# Mutating a nanobody against an Oleiphilus DUF4402 protein

The target is a DUF4402 domain-containing protein from an unclassified Oleiphilus.

Target sequence: MKNVFKKAAIATTLVSGLGAGMAHADTFQALLQIVEPLQLTENTQMNLGQIDPSADAVTCTLAAGGARSGTGCFDAATNGVEGVIDVAGTDGLTFDITLGQSSSNGMTFVPAMIDNGEAALSLTGVTLQAAHQLTLGGTLTVDNATTAAAAAATATSIDYDVSVVYN

Starting nanobody, numbered sequentially: QVQLQESGGGLVQPGGSLRLSCAASGTTRLIINMGWYRQAPGKERELVASIIYNGVTDYAESVEGRFTISRDNVKNTLYLQMNSLKPEDTAMYYCRDELLGSWGQGTQVTVSS

A model of the two together, with the target as the first chain:
Amino acid sequence: MKNVFKKAAIATTLVSGLGAGMAHADTFQALLQIVEPLQLTENTQMNLGQIDPSADAVTCTLAAGGARSGTGCFDAATNGVEGVIDVAGTDGLTFDITLGQSSSNGMTFVPAMIDNGEAALSLTGVTLQAAHQLTLGGTLTVDNATTAAAAAATATSIDYDVSVVYN
Amino acid sequence: QVQLQESGGGLVQPGGSLRLSCAASGTTRLIINMGWYRQAPGKERELVASIIYNGVTDYAESVEGRFTISRDNVKNTLYLQMNSLKPEDTAMYYCRDELLGSWGQGTQVTVSS
């Protein structure tokens, strides 16, 4: 079984001296740094609020600050809740963020990062900070209003993916 | 900071047409979700139409079939083609970045006989 240390190898090389005098051997040290795996923890669960599946192609967008907009938002004056994901790893390294959409019950949700006055569906070369957070919103589309309405008694959530990788 | 500038408003007779534009600047990124809103005197600001990253559009019932939202991703510019205009369409029209909540300054549309 592979050990818990990924590609970092501890190597000890012994070099015997030439045999004309006294044999000797020394131990030397190779430096390494074990990179902490990226970890995602949900700090705040995203809440899209109430959805009105009134027609195909209606949308509900959750924006920075929790405001909602679109004809697919039931009672759009009521805010939803931004998602917040904590990212942990080795501070100072760079990483990429990719968001994944999901479709269920006649609806599709596409997440977006809404941090720092910019909106993005993916980011590359982000420097990991101490206490690093992703703030998330996005857009729900009602693809099939009949299917979405039929799910009203059973659907309470829709998935989205957050993928992170070091550069 | 994203800046939104509307244009193309004006005075038009009932049954006429106007095309509104919203130019985005102050960002190198394509604005992912955009929308048009309007506010008539004494009324709350209401959604007219929106368009999201993949081109799906969402229209208020009162304008569906008469208005068409579109955008030019090369120019990062949002459009609203308004046909068959009615006096009830008289309002200040605003564009919005739907994910960030940023507003333009607005352009007046007046439909009068």
């Amino acid at each position: 079984m592979k050990n818990v240390f990924k590609k970092a190898a501890i190597a000890t090389t012994l070099v015997s001296g030439l045999g004309a005098g006294m044999a000797h051997a020394d131990t030397f040290q190779a430096l390494l740094q074990i990179v902490e795996p990226l970890q995602l923890t949900e700090n705040t669960q995203m809440n899209l609020g109430q959805i009105d599946p009134s027609a195909d192609a209606v949308t509900c967008t959750l924006a920075a600050g929790g405001a909602r907009s679109g004809t697919g938002c039931f009672d759009a004056a009521t805010n939803g809740v931004e998602g917040v994901i904590d990212v942990a790893g080795t501070d100072g390294l760079t990483f990429d963020i990719t968001l994944g959409q999901s479709s269920s019950n006649g609806m599709t949700f596409v997440p977006a990062m809404i941090d720092n006055g910019e909106a993005a569906l993916s980011l590359t070369g982000v420097t990991l900070q101490a206490a690093h957070q992703l703030t998330l919103g996005g857009t729900l589309t009602v693809d099939n209003a009949t299917t979405a309405a039929a799910a009203a008694a059973t659907a309470t959530s829709i998935d989205y993916d957050v993928s992170v990788v070091y550069n | 900071q994203v800046q939104l500038q509307e244009s193309g408003g004006g005075l038009v007779q009932p049954g006429g047409s106007l095309r509104l534009s919203c130019a985005a600047s102050g960002t190198t990124r394509l604005i992912i979700n955009m929308g048009w809103y309007r506010q008539a005197p004494g009324k709350e600001r209401e959604l007219v139409a929106s368009i999201i990253y993949n081109g799906v559009t969402d229209y208020a019932e009162s304008v569906e079939g008469r208005f068409t939202i579109s955008r030019d991703n090369v120019k990062n510019t949002l459009y609203l083609q308004m046909n068959s205009l009615k006096p009830e369409d008289t309002a200040m029209y605003y564009c919005r970045d739907e994910l960030l909540g940023s507003w333009g300054q607005g352009t007046q549309v007046t439909v009068s006989s």

None of these binders was made or tested, and every structure and binding effect is a prediction.

## Round 1: R29I

In terms of predicted binding, R29I makes the nanobody far inferior to the starting design. In CDR1, R29 forms a salt bridge with the target's E118. Isoleucine cannot pair with that negative charge, which may be why the model finds no reliable pose.

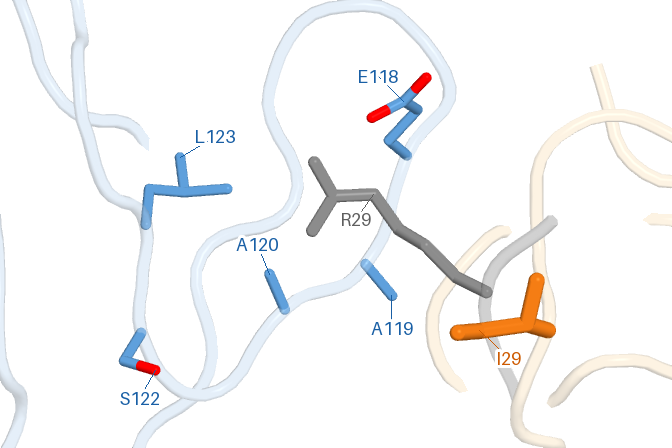
R29I near target E118 and A119, with the old side chain gray, the new one orange and target residues blue. Each close-up shows one of several predicted models, with close polar atoms joined by dashes; the text counts only contacts that most of the models share.

## Round 2: L99K

L99K sharply weakens predicted affinity. In CDR3, L99 nestles against target T61, A112, I114, A119 and G138, and shares a backbone hydrogen bond with A64. Lysine brings a charge to this largely nonpolar pocket, a likely reason the variant fails to dock convincingly.

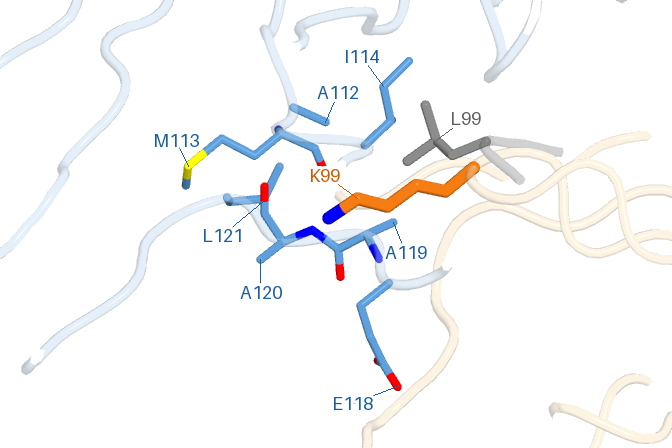
L99K overlaid on the earlier pose, near target A112, I114 and A119.

## Round 3: Y53V

Y53V is a large predicted gain for binding, and the variant becomes the working design. In CDR2, Y53 hydrogen-bonds to target Q101 and rests against V110 and L121, whereas the smaller valine makes no lasting contact. The contacts do not explain the gain.

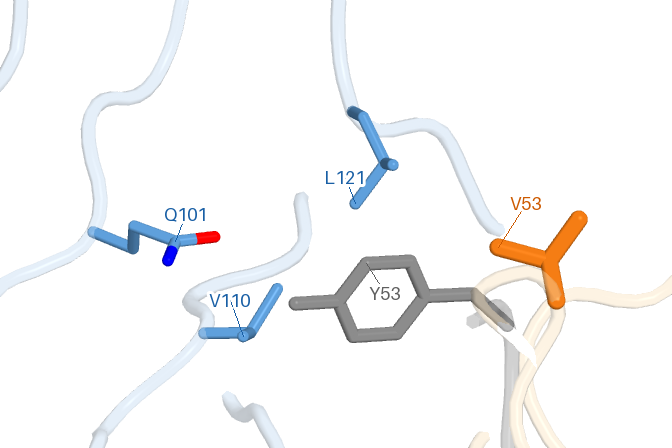
Y53V beside target Q101, V110 and L121.

## Round 4: L99G

There is reason to expect that L99G makes binding much weaker. Glycine removes the side chain that fills the target's pocket around A112 and I114, and no trustworthy pose emerges. It could still make the backbone hydrogen bond, so the leucine's packing appears essential.

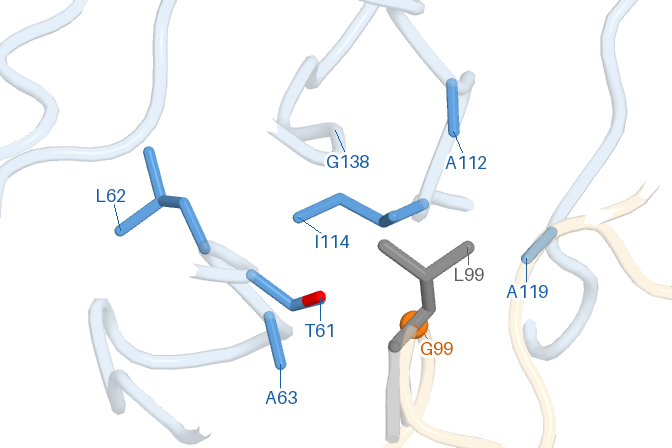
L99G among target T61, A112, I114, A119 and G138.

## Round 5: I52L

I52L makes the binder superior to the working design in predicted binding, and is carried forward. This CDR2 residue keeps its contact with target T139 and now also reaches V110. Leucine branches farther from the backbone, which may suit this surface enough to offset a lost hydrogen bond between binder T27 and target E118.

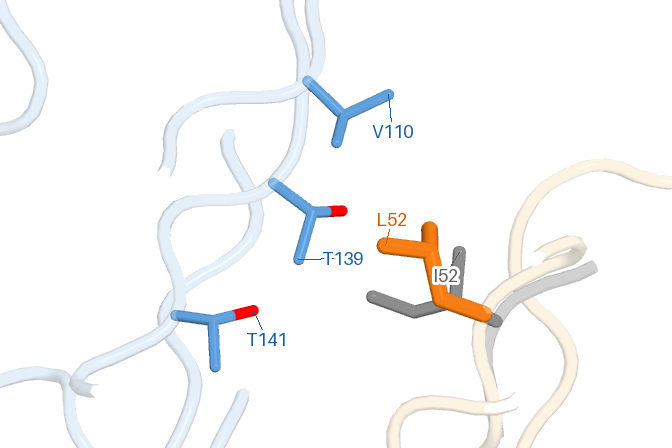
I52L near target V110 and T139.

## Round 6: V53F

V53F greatly weakens computed affinity, so valine stays. V53 only grazes target L121. A phenyl ring could in principle cover more of that nonpolar surface, but the variant has no dependable pose, leaving the cause unclear.

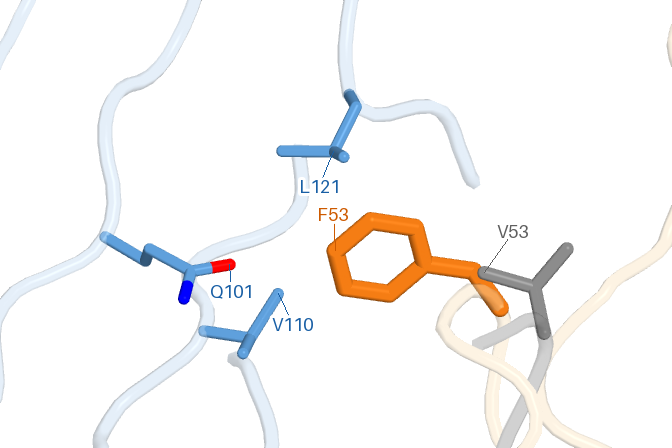
V53F beside target Q101, V110 and L121.

## Round 7: V56I/T57A/L99F

V56I/T57A/L99F is a large predicted loss for binding, and is dropped. In CDR2, V56 leans on target T141 and T57 skims target A57, while L99 fills its pocket. The model cannot place the variant with confidence. A rigid ring might crowd that pocket, but L99F cannot be singled out.

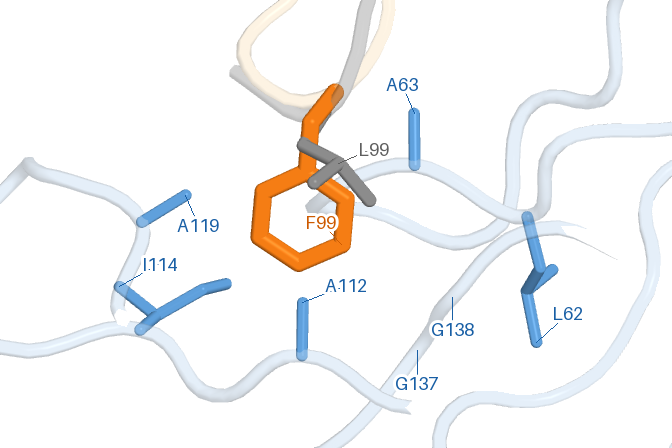
L99F near target A112, I114, A119 and G138.

## Round 8: T27N

T27N is expected to make binding weaker, and is set aside. In CDR1, T27 just brushes target E118, while asparagine holds no stable contact. So small a change in contact explains little.

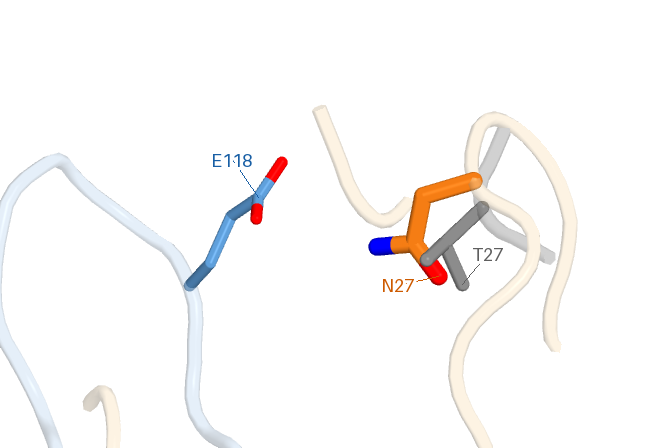
T27N near target E118.

## Round 9: M34W/V53F/T57A

For predicted binding, M34W/V53F/T57A is superior to the working design, and all three mutations are kept. F53 now lies against target V110 and L121, while the binder's L52 lets go of V110. Position 34, in CDR1, has no persistent target contact before or after, and binder A57 skims target A57 as the threonine did.

Since V53F alone fared badly, one or both of its companions seem to make the difference, perhaps by adjusting how the loops sit.

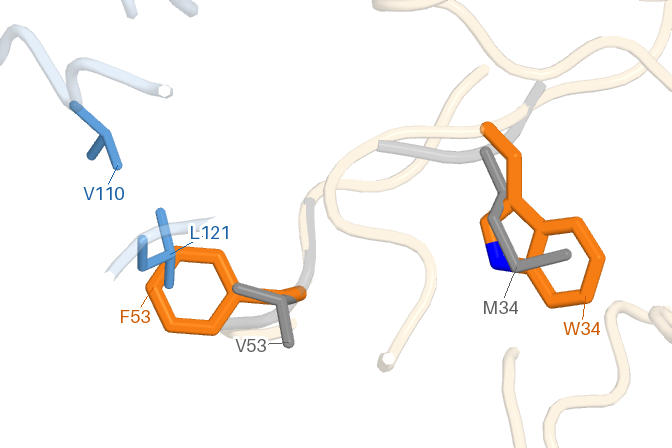
V53F and M34W, shown with target V110 and L121.

## Round 10: L100Y

L100Y lowers predicted affinity, so leucine stays. In CDR3, L100 lies along target G117, E118 and A119. Tyrosine keeps only G117, and the binder's L99 loses target I114.

Binder V2 and T27 pick up contacts with target E118, and R29 gains a salt bridge with D115, but these evidently do not compensate. The larger ring probably fits this loop less snugly.

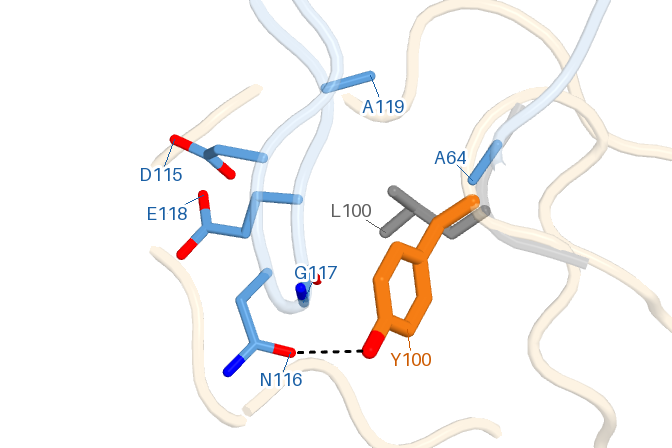
L100Y beside target G117, E118 and A119.

## Round 11: F53Q/R96N/L100F

F53Q/R96N/L100F is a heavy loss for modelled binding, and is discarded. It puts a polar amide at the position facing target V110 and L121, shortens a CDR3 arginine that grazes target S69, and replaces L100 with a ring. No credible pose results, and any of the three could be responsible.

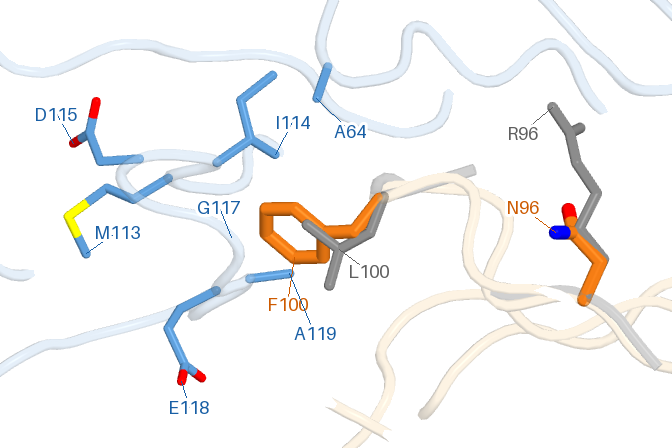
L100F and R96N overlaid on the earlier pose, with target A64, G117, E118 and A119.

## Round 12: I32M

There is reason to expect weaker binding from I32M, which is not kept. In CDR1, I32 sits against target A119, A120 and L121. Methionine retains these and adds A112, while binder R29 gains packing against E118. The extra contacts do not account for a loss, though methionine's flexibility may carry a cost.

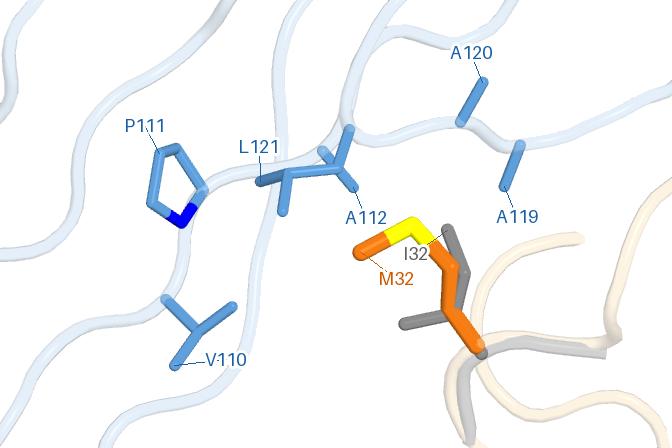
I32M near target A112, A119, A120 and L121.

## Round 13: V56I

V56I leaves the binder on par with the working design in predicted binding, so valine remains. Both branched side chains rest on target T141, and the extra carbon finds no new partner. Binder R29 gains a contact with target A120, to no clear benefit.

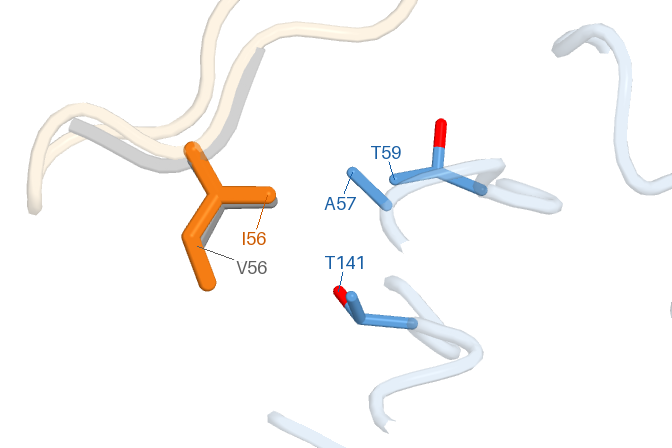
V56I near target A57, T59 and T141.

## Round 14: T27I

T27I leaves predicted affinity about as it is, and is not adopted. Isoleucine presses against target E118, which threonine only brushes, and binder R29 again reaches target A120. Nonpolar contact with a charged residue probably offers little.

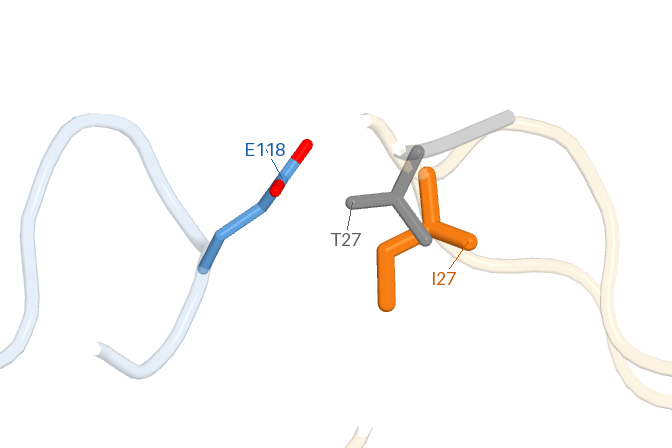
T27I near target E118.

## Round 15: Y59E/L99Y/L100K

Y59E/L99Y/L100K is a large predicted loss for binding, and none of it is kept. In CDR2, E59 gives up the tyrosine's faint contact with target T71. Y99 gains target A63 and hydrogen bonds to T139, but loses I114. K100 holds only G117.

Elsewhere, binder N33 loses its hydrogen bond to target T139, and R29 gains a salt bridge with D115. The new polar contacts seem a poor trade for the leucines' packing, though the mutations cannot be judged separately.

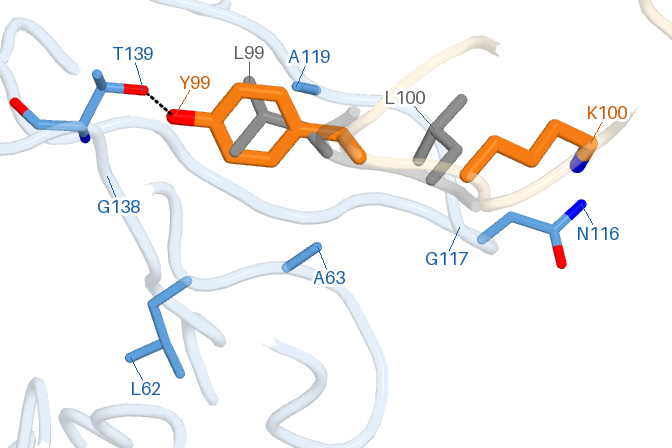
L99Y and L100K near target A63, G117, A119 and T139.

## Round 16: Y59P

Y59P is expected to make binding weaker, so tyrosine stays. Either residue makes only glancing contact with target T71, so the contacts offer no explanation. Proline may strain the backbone beside the binder's D58.

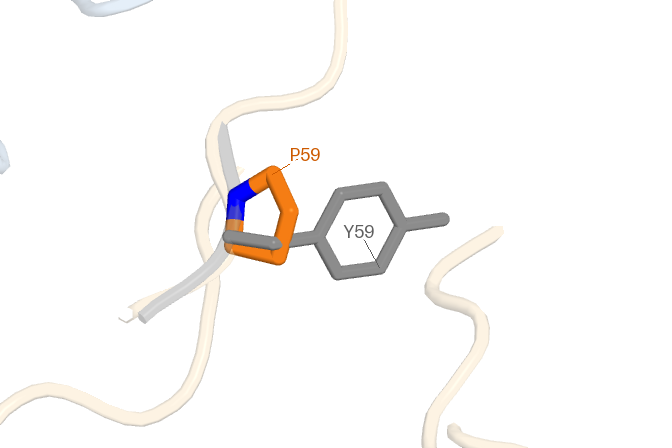
Y59P, with no target residue close enough to be drawn.

## Round 17: D58E

In terms of predicted binding, D58E is far inferior to the working design, and is dropped. In CDR2, D58 fits against target V58, T59 and T71, hydrogen-bonding to the backbone and side chains of both threonines. Glutamate keeps those bonds but loses the packing against T59. With the charge unchanged, the extra length probably spoils a tight fit.

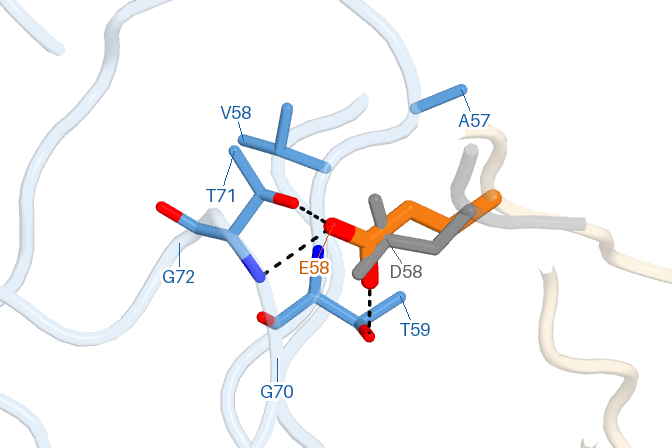
D58E among target V58, T59 and T71.

## Round 18: F53A

F53A sharply weakens predicted affinity, so phenylalanine stays. Alanine is too short to maintain the ring's contacts with target V110 and L121. That packing appears important in this background, even though valine did well without it in an earlier one.

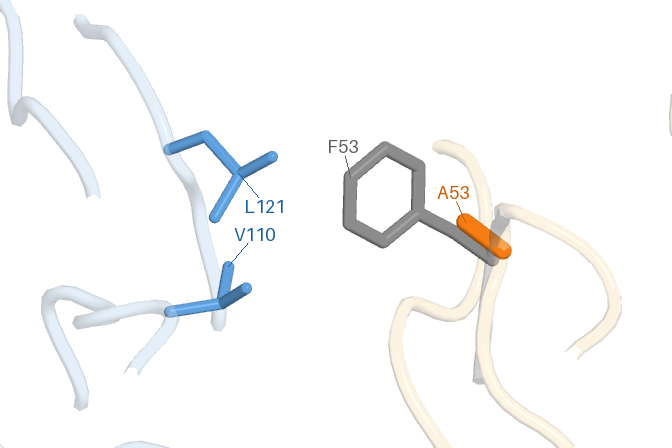
F53A beside target V110 and L121.

## The final design

The best design comes from round 9 and differs from the start by M34W/I52L/Y53F/T57A. Its modelled interface is confident, and it is predicted to bind far better than the starting nanobody.

Final sequence: QVQLQESGGGLVQPGGSLRLSCAASGTTRLIINWGWYRQAPGKERELVASILFNGVADYAESVEGRFTISRDNVKNTLYLQMNSLKPEDTAMYYCRDELLGSWGQGTQVTVSS

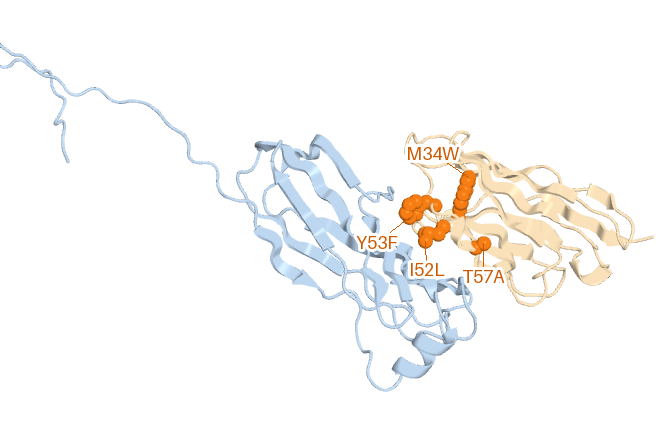
The final complex, with the target pale blue, the binder pale orange and the side chains that differ from the start as orange spheres.

## What this target wants

The predictions favor a snug nonpolar fit around the target's I114–L121 stretch. Binder L99 fills the pocket by A112 and I114, L100 follows G117–A119, and I32 covers A119–L121. Every replacement tried at these positions fares worse, alone or in combination, so avoid charges, rings and glycine at 99, tyrosine at 100 and methionine at 32.

For polar anchors, the predictions favor arginine at binder position 29, opposite target E118, and aspartate rather than glutamate at 58, against target T59 and T71. Binder N33 also hydrogen-bonds to target T61 and T139, and E98 to S69, though neither was varied.

In CDR2, leucine is favored at 52. Phenylalanine at 53 suits target V110 and L121 alongside W34 and A57 in the binder, but without that pair valine does much better. Isoleucine at binder position 27 or 56 brings no predicted advantage, while asparagine at 27 and proline at 59 are best avoided.